A tyrosine on a helix of Rpo4, a DNA-directed RNA polymerase subunit from Nanoarchaeota, is the landmark of this binding site, offering both an aromatic ring to lean on and a hydroxyl to hydrogen-bond with. The binder is a nanobody. All structures and outcomes here are computed rather than measured, so each verdict on binding is a prediction from scoring a modelled interface.

Target sequence: MEIGEKKIISLGYTREILKKIKEKRDLSYIEERTLKYIDSVYKLSQDKEEKILNKLNEINIKDELKIQILTLLPKNEEELRAILYTNTLAKEDMEKILNIIKDV

Starting nanobody: EVQLQESGGGLVQAGGSLRLSCAASGRTLLILIMGWFRQAPGKEREFVAEIAVKGGETYYADSVKGRFTISRDNAKNTVYLQMNSLKPEDTAVYYCAARVIDPGLTWYWGQGTQVTVSS

Here is the predicted structure of the unmutated complex.
């Protein structure tokens, strides 16, 4: 579902690329550490990631923020504001994001 | 955008100790791993140590195992490198590094701090 005009490269996508490379050759030290670290911090399945991303695409936010939200899964407004940093977002859109994440 | 500022470098005699610090600022929530690399003149930058922000797992280059210890102050977004039993071959510019959540998973770098170990 990340097909079309927009491509968002999540940690989940990076993990799948590294796994495909590993099928063909040994991973470098850096690649193995990357894969191990992604496995420890990125919890979403491909199906859940796709559903969340489809809903996030209806909100006018930068692709980088979508990736960060997918990875960090903010539980409340305080956590989401930390991810947004200097980016502004209407309160209604913040509530939508938090509701989308709550279903996970 | 993440900014890293190192401190604690200097001149020390062989066998001595030195403690480096690195403070992270900016979008620190994005940081997955903090660590240290070093570069001696005419050589490639090499990995020294890293610590995962979540869980605190550490990893070290073989050349420094047992002599260097990386730690993190979670409340201050600061990592430390305790360097003991220093040798002349430890002489290098030490760079703080952070790996952040972005598509590249690349390292962000500080400006470096000089460590010189005299014999």
């Amino acid at each position: 579902m990340e097909i079309g005009e927009k491509k968002i490269i999540s940690l989940g996508y990076t993990r799948e690329i590294l796994k495909k490379i590993k099928e063909k050759r040994d991973l470098s030290y850096i690649e193995e550490r990357t894969l191990k670290y992604i496995d420890s911090v990125y919890k979403l399945s491909q199906d859940k990631e796709e559903k969340i991303l489809n809903k996030l695409n209806e909100i006018n936010i930068k692709d980088e923020l979508k990736i960060q939200i997918l990875t960090l899964l903010p539980k409340n407004e305080e956590e989401l504001r930390a991810i947004l940093y200097t980016n502004t977002l209407a309160k209604e859109d913040m509530e939508k994001i938090l509701n989308i994440i709550k279903d996970v | 955008e993440v900014q890293l500022q190192e401190s604690g470098g200097g001149l020390v005699q062989a066998g001595g100790s030195l403690r480096l610090s690195c403070a992270a600022s900016g979008r620190t929530l994005l940081i997955l791993i903090m660590g240290w690399f070093r570069q001696a003149p005419g050589k490639e930058r090499e990995f020294v140590a890293e610590i995962a922000v979540k869980g605190g797992e550490t990893y070290y280059a073989d050349s420094v195992k047992g002599r260097f210890t990386i730690s993190r102050d979670n409340a201050k977004n600061t990592v430390y490198l305790q360097m003991n039993s220093l040798k002349p071959e430890d002489t290098a510019v030490y760079y703080c590094a952070a790996r952040v959540i972005d598509p590249g998973l690349t390292w962000y770098w500080g400006q470096g701090t000089q460590v010189t170990v005299s014999s």

Residues are numbered sequentially along each chain, not by an antibody scheme. At the start, the binder's L32, I33 and A52 surround target Y37, its E50 and E57 form salt bridges with target R33, and its I101 lies against target Q68, T71 and L72. Each round makes substitutions in the parent sequence, the best design so far, and is compared with it.

Round 1. What does R99L, in the binder's CDR3, do?

Prediction: It is expected to enhance affinity greatly, and it enters the parent sequence. The arginine touches and hydrogen-bonds to target T34, whereas the leucine rests on target Y37. The pose shifts: binder L32 gains target T71, binder F37 gains target I30, and binder R27 moves a hydrogen bond from target Q68 to the backbone of target A82. Binder L29 and L30 lose their packing on target L72 and Q68, respectively. A nonpolar side chain probably suits the tyrosine ring better than a charged one, though the new pose may contribute too.

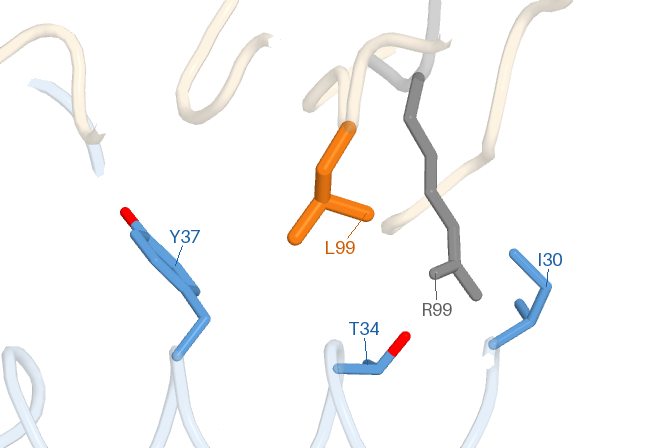
R99L with target I30, T34 and Y37, showing the old side chain in gray, the new one in orange and target residues in blue. In every panel, a dashed line is a polar contact in that particular model; the discussion ignores those that don't recur across predictions.

Round 2. How do I101N and W107L, both in CDR3, fare together?

Prediction: The pair is far inferior by the score and is dropped. In the parent sequence, I101 covers target Q68, T71 and L72, while W107 lies on target I30 and R33 and hydrogen-bonds to T34. The variant cannot be placed reliably on the target. Lost nonpolar surface is a plausible cause, but neither substitution can be singled out.

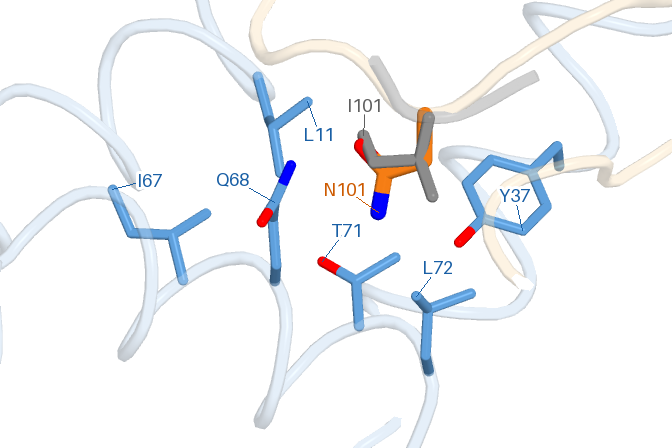
I101N among target residues including I67, Q68, T71 and L72.

Round 3. What follows from K54D in CDR2 with D102L in CDR3?

Prediction: Binding is predicted to weaken sharply, so the parent sequence stands. K54 donates a hydrogen bond to the backbone of target L72, and D102 only grazes target Q68. Aspartate cannot donate that bond, which may matter, but with paired substitutions and no dependable model of the complex, the cause stays open.

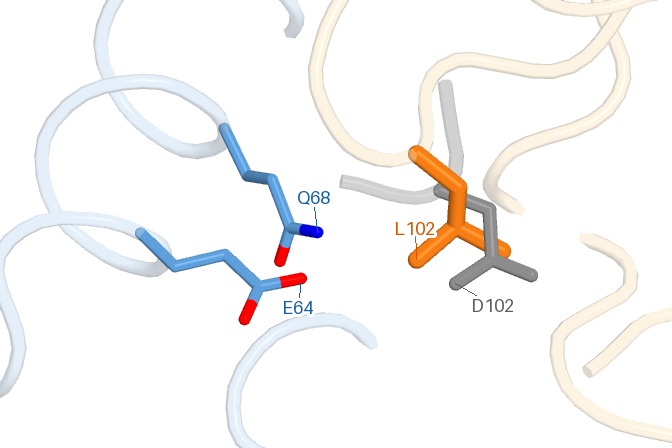
D102L beside target E64 and Q68.

Round 4. What is the effect of I101V alone, in CDR3?

Prediction: It is expected to reduce affinity greatly and is not kept. Like isoleucine, valine touches target Q68, T71 and L72 and hydrogen-bonds through its backbone to Q68, so the contacts do not explain the loss. Being a methyl group smaller, it may fill the space less snugly.

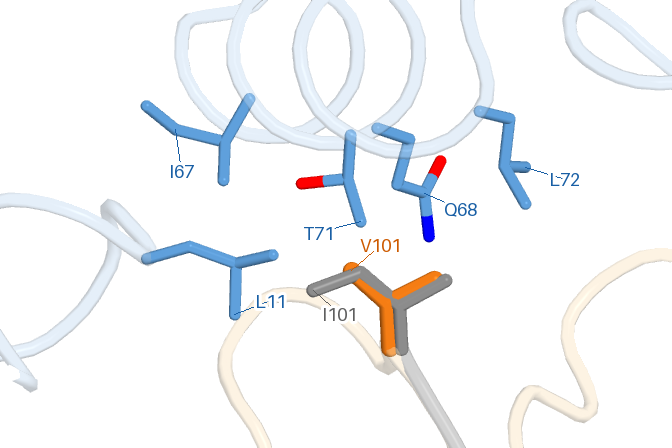
I101V with target L11, I67, Q68, T71 and L72.

Round 5. How does L32I, in CDR1, compare?

Prediction: By the score it is far inferior, and leucine stays. L32 spans target Y37 and T71, while the isoleucine variant finds no convincing placement. The two side chains are equal in size, so the likely issue is shape: isoleucine branches closer to the backbone.

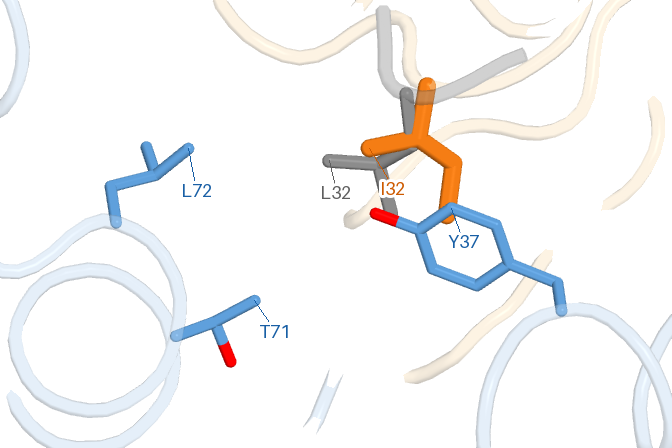
L32I with target Y37, T71 and L72.

Round 6. What happens when L32I comes with Y59E, in CDR2?

Prediction: The combination is predicted to weaken binding greatly and is set aside. In the parent sequence, L32 sits against target Y37 and T71, and Y59 just brushes target R33. The variant's binding mode is uncertain. Because L32I alone already brings a large loss, this says little about Y59E.

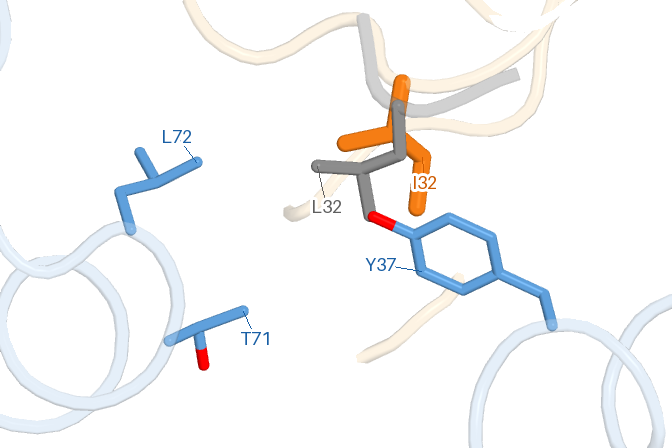
L32I, from the paired substitution, near target Y37, T71 and L72.

Round 7. What does L30N, in CDR1, do?

Prediction: Affinity is expected to fall steeply, leaving the parent sequence unchanged. L30 makes only glancing contact with target Q68 and L72, too little to explain why the asparagine variant has no trustworthy pose. Perhaps the leucine helps shape its loop in a way a polar residue cannot.

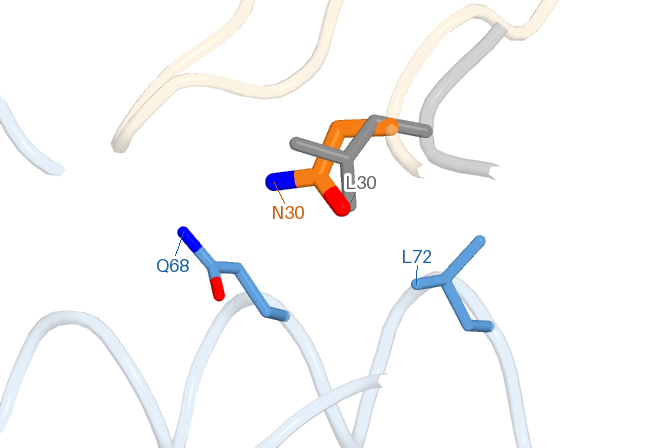
L30N beside target Q68 and L72.

Round 8. How does L32F, in CDR1, fare?

Prediction: It is far inferior by the score and is discarded. Leucine fits against target Y37 and T71, but with phenylalanine the complex is not modelled reliably. Taken with L32I, this suggests that the position needs leucine's particular shape as well as its nonpolar character.

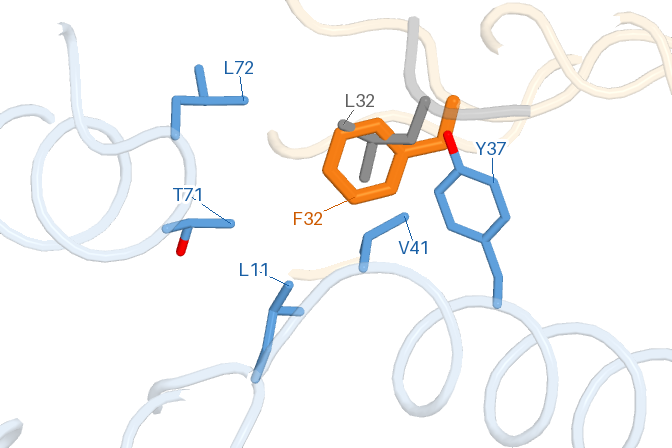
L32F among target L11, Y37, V41, T71 and L72.

Round 9. What comes of E50Y, in CDR2?

Prediction: It is predicted to weaken binding severely, so glutamate remains. E50 forms a salt bridge with target R33, and the tyrosine variant has no clear docking position. Replacing a complementary charge with a bulky neutral ring is the likely cost.

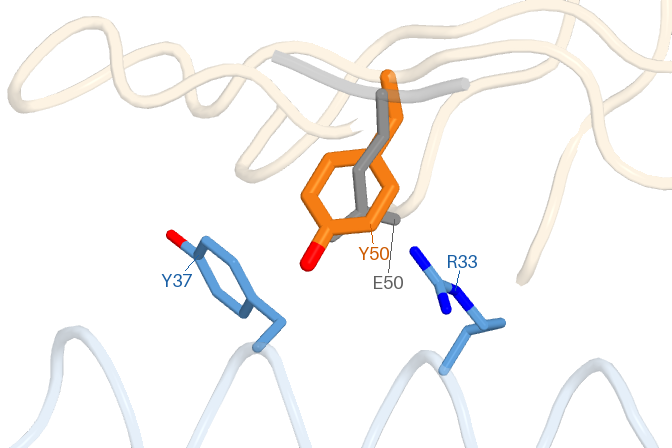
E50Y with target R33 and Y37.

Round 10. What is the effect of L29W, in CDR1?

Prediction: It is expected to reduce affinity and is not carried forward. Leucine touches target A82 and I83, whereas tryptophan reaches only A82. Binder R27 also loses its hydrogen bond to the backbone of target A82. The large ring may keep this part of the loop from seating closely.

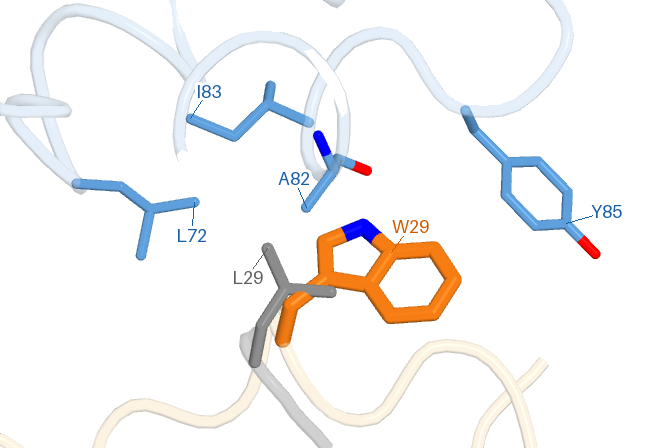
L29W with target L72, A82, I83 and Y85.

Round 11. How do K54R in CDR2 and D102G in CDR3 fare together?

Prediction: The pair is superior by the score, and both join the parent sequence. R54 skims target L72 and L73 without the lysine's hydrogen bond to the L72 backbone. G102 lightly touches target E64 and I67 as well as Q68, which the aspartate grazes. Binder P103 gains a backbone-to-backbone hydrogen bond with target I9, and binder I101 gains target I67 while losing its bond to Q68. Contact with target Y29 passes from binder F47 to F37. Removing a negative charge near target E64 may help CDR3 settle, but neither substitution is tested alone.

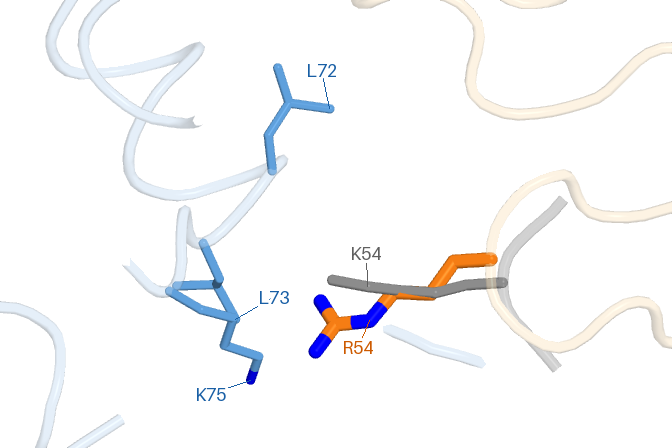
K54R beside target L72, L73 and K75.

Round 12. What follows from L30V in CDR1 with G104M in CDR3?

Prediction: Together they are predicted to weaken binding greatly, and neither is kept. Both positions stay marginal: V30 brushes target Q68 but no longer L72, and M104, like the glycine, grazes target I9. Binder R27 and I101 gain hydrogen bonds to target Q68, but R27 loses its bond to target A82, binder L29 leaves target I83, and I101 leaves target L72. These indirect losses may outweigh the gains.

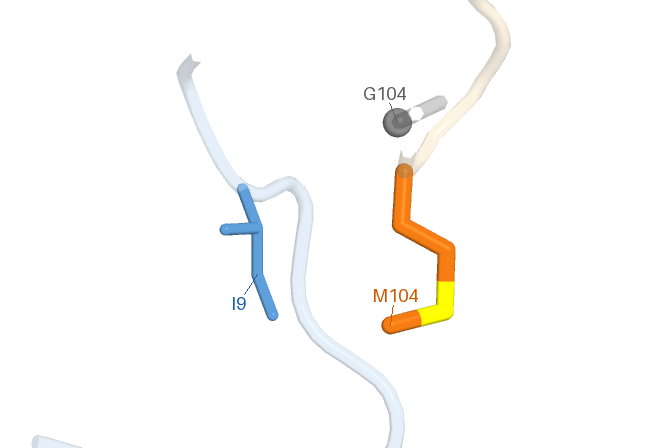
G104M next to target I9.

Round 13. What does L105P, in CDR3, do?

Prediction: A large reduction in affinity is expected, so the parent sequence holds. L105 nestles against target L11 and I38, while the proline variant cannot be positioned with confidence. Proline offers less nonpolar reach and constrains the backbone, and either could be responsible.

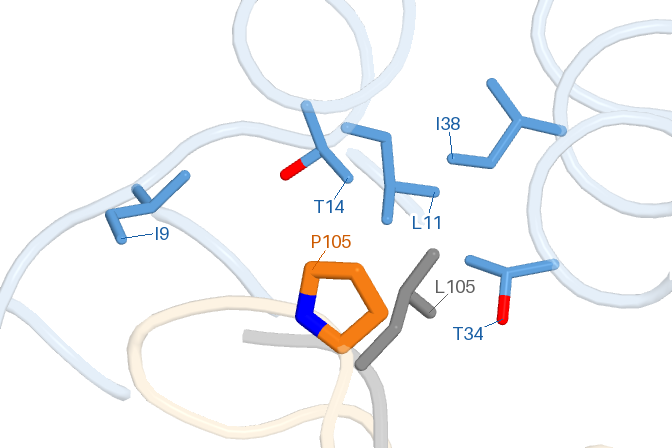
L105P among target I9, L11, T14, T34 and I38.

Round 14. How does P103G, in CDR3, compare?

Prediction: It is predicted to strengthen binding and is carried forward. Glycine keeps the backbone hydrogen bond with target I9 but gives up proline's contact with target E64, and binder F37 loses target Y29. These contacts do not account for the gain. A more flexible backbone may make the same bond with less strain.

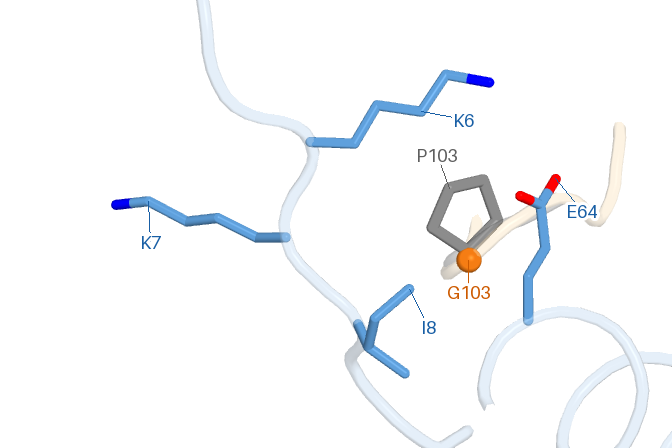
P103G with target K6, K7, I8 and E64.

Round 15. What comes of I33L in CDR1 with A52K in CDR2?

Prediction: The pair is expected to enhance affinity, and both enter the parent sequence. L33 stays against target Y37, as the isoleucine does. Where alanine has no consistent contact, K52 lies along target Y37 and V41 and hydrogen-bonds to S40. Binder F37 also regains target Y29. Lysine's long hydrocarbon stem and polar tip seem suited to this mixed surface, although its share cannot be separated from that of I33L.

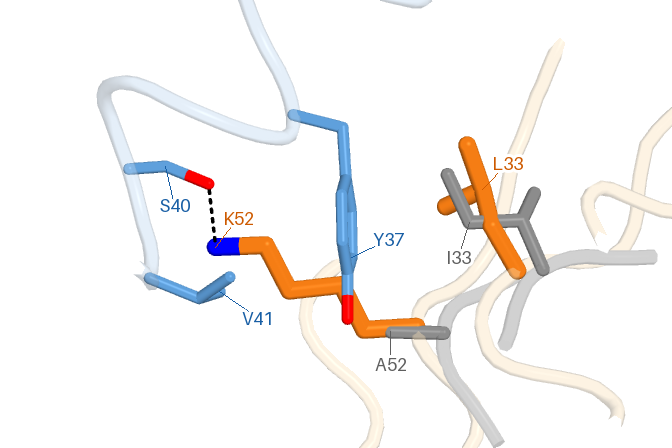
A52K and I33L with target Y37, S40 and V41.

Round 16. What is the effect of I101L, in CDR3?

Prediction: It is inferior by the score, and isoleucine stays. Leucine retains target Q68, T71 and L72 but misses I67, and binder L32 loses target T71. Alongside the valine result, this suggests that both the size and the branching of isoleucine matter here.

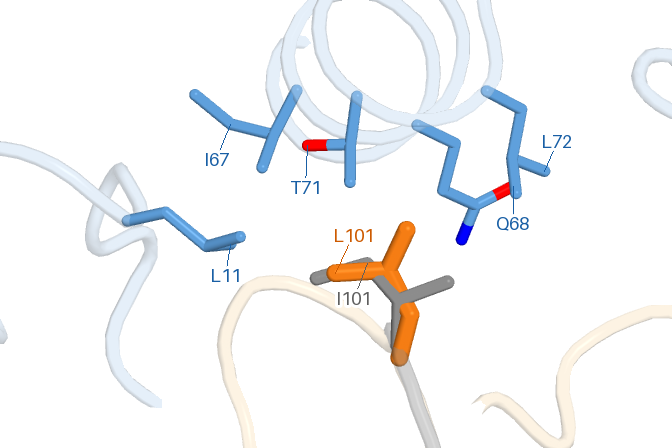
I101L with target L11, I67, Q68, T71 and L72.

Round 17. How does G102Y, in CDR3, fare?

Prediction: Expected affinity is about the same, and the parent sequence is retained. G102 by now hydrogen-bonds through its backbone to target Q68, and tyrosine does likewise, though binder R27 loses its bond to target A82. A contact made by the backbone may explain why so different a side chain is tolerated.

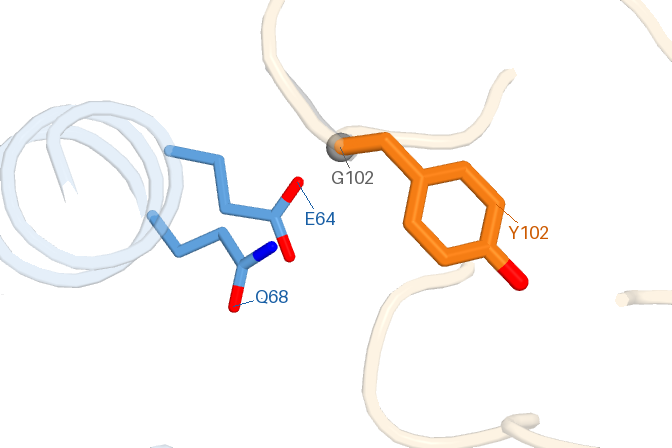
G102Y beside target E64 and Q68.

Round 18. What follows from R27A in CDR1 with G102S in CDR3?

Prediction: The pair is predicted to weaken binding and is dropped. R27 bonds to the backbone of target A82 and rests on Y85, whereas alanine makes no lasting contact. S102 only skims target E64, I67 and Q68, without glycine's backbone bond, and binder L29 loses target I83. A looser hold by either loop could explain the result.

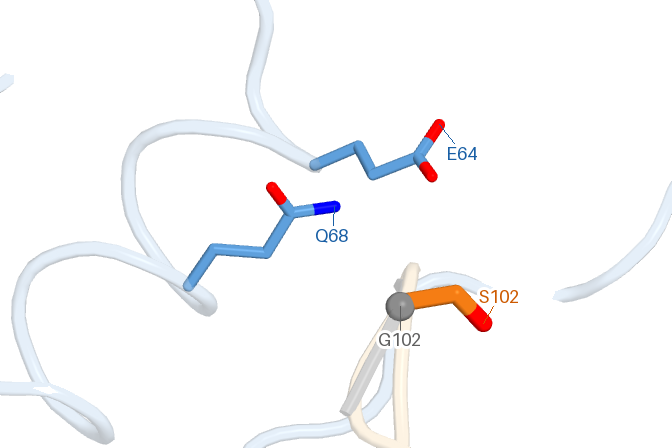
G102S beside target E64 and Q68.

The best design overall is the one from round 15, which carries I33L, A52K, K54R, R99L, D102G and P103G. It is far superior to the start by the score, and its interface is modelled with confidence.

Final nanobody: EVQLQESGGGLVQAGGSLRLSCAASGRTLLILLMGWFRQAPGKEREFVAEIKVRGGETYYADSVKGRFTISRDNAKNTVYLQMNSLKPEDTAVYYCAALVIGGGLTWYWGQGTQVTVSS

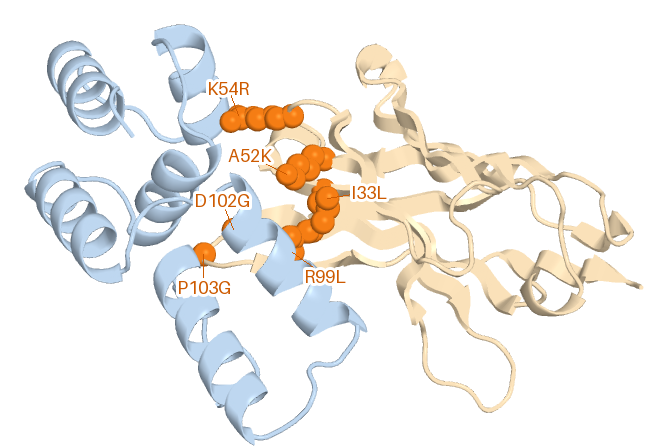
The whole final complex, with the target in pale blue, the binder in pale orange and the side chains that differ from the start as orange spheres.

For this target, the predictions favor closely fitted nonpolar side chains around target Y37 and the stretch from I67 to L72. That means leucine at binder positions 99 and 32 and isoleucine at 101, with L33 and K52, favored as a pair, also lining the tyrosine. To either side, they favor binder L105 against target L11 and I38, and binder L29 against target A82 and I83. Binder L30 is worth keeping despite its light contact.

Among polar contacts, they favor an acid at binder position 50 facing target R33. The best model also has binder R27 and R54 bonding to the target backbone at A82 and L72, binder W107 bonding to target T34, and the binder's framework aromatics F37, F47 and W109 covering the patch at target Y29 and I30. Binder positions 102 and 103 bond through their backbones to target Q68 and I9, with glycine or tyrosine acceptable at 102 and glycine preferred to proline at 103.

The predictions argue against removing the charge at binder position 50, placing large rings at 29 or 32, or introducing asparagine at 30 or proline at 105. They also warn against seemingly conservative substitutions at 32 and 101, where moving a branch or trimming a methyl group is enough to reduce expected affinity.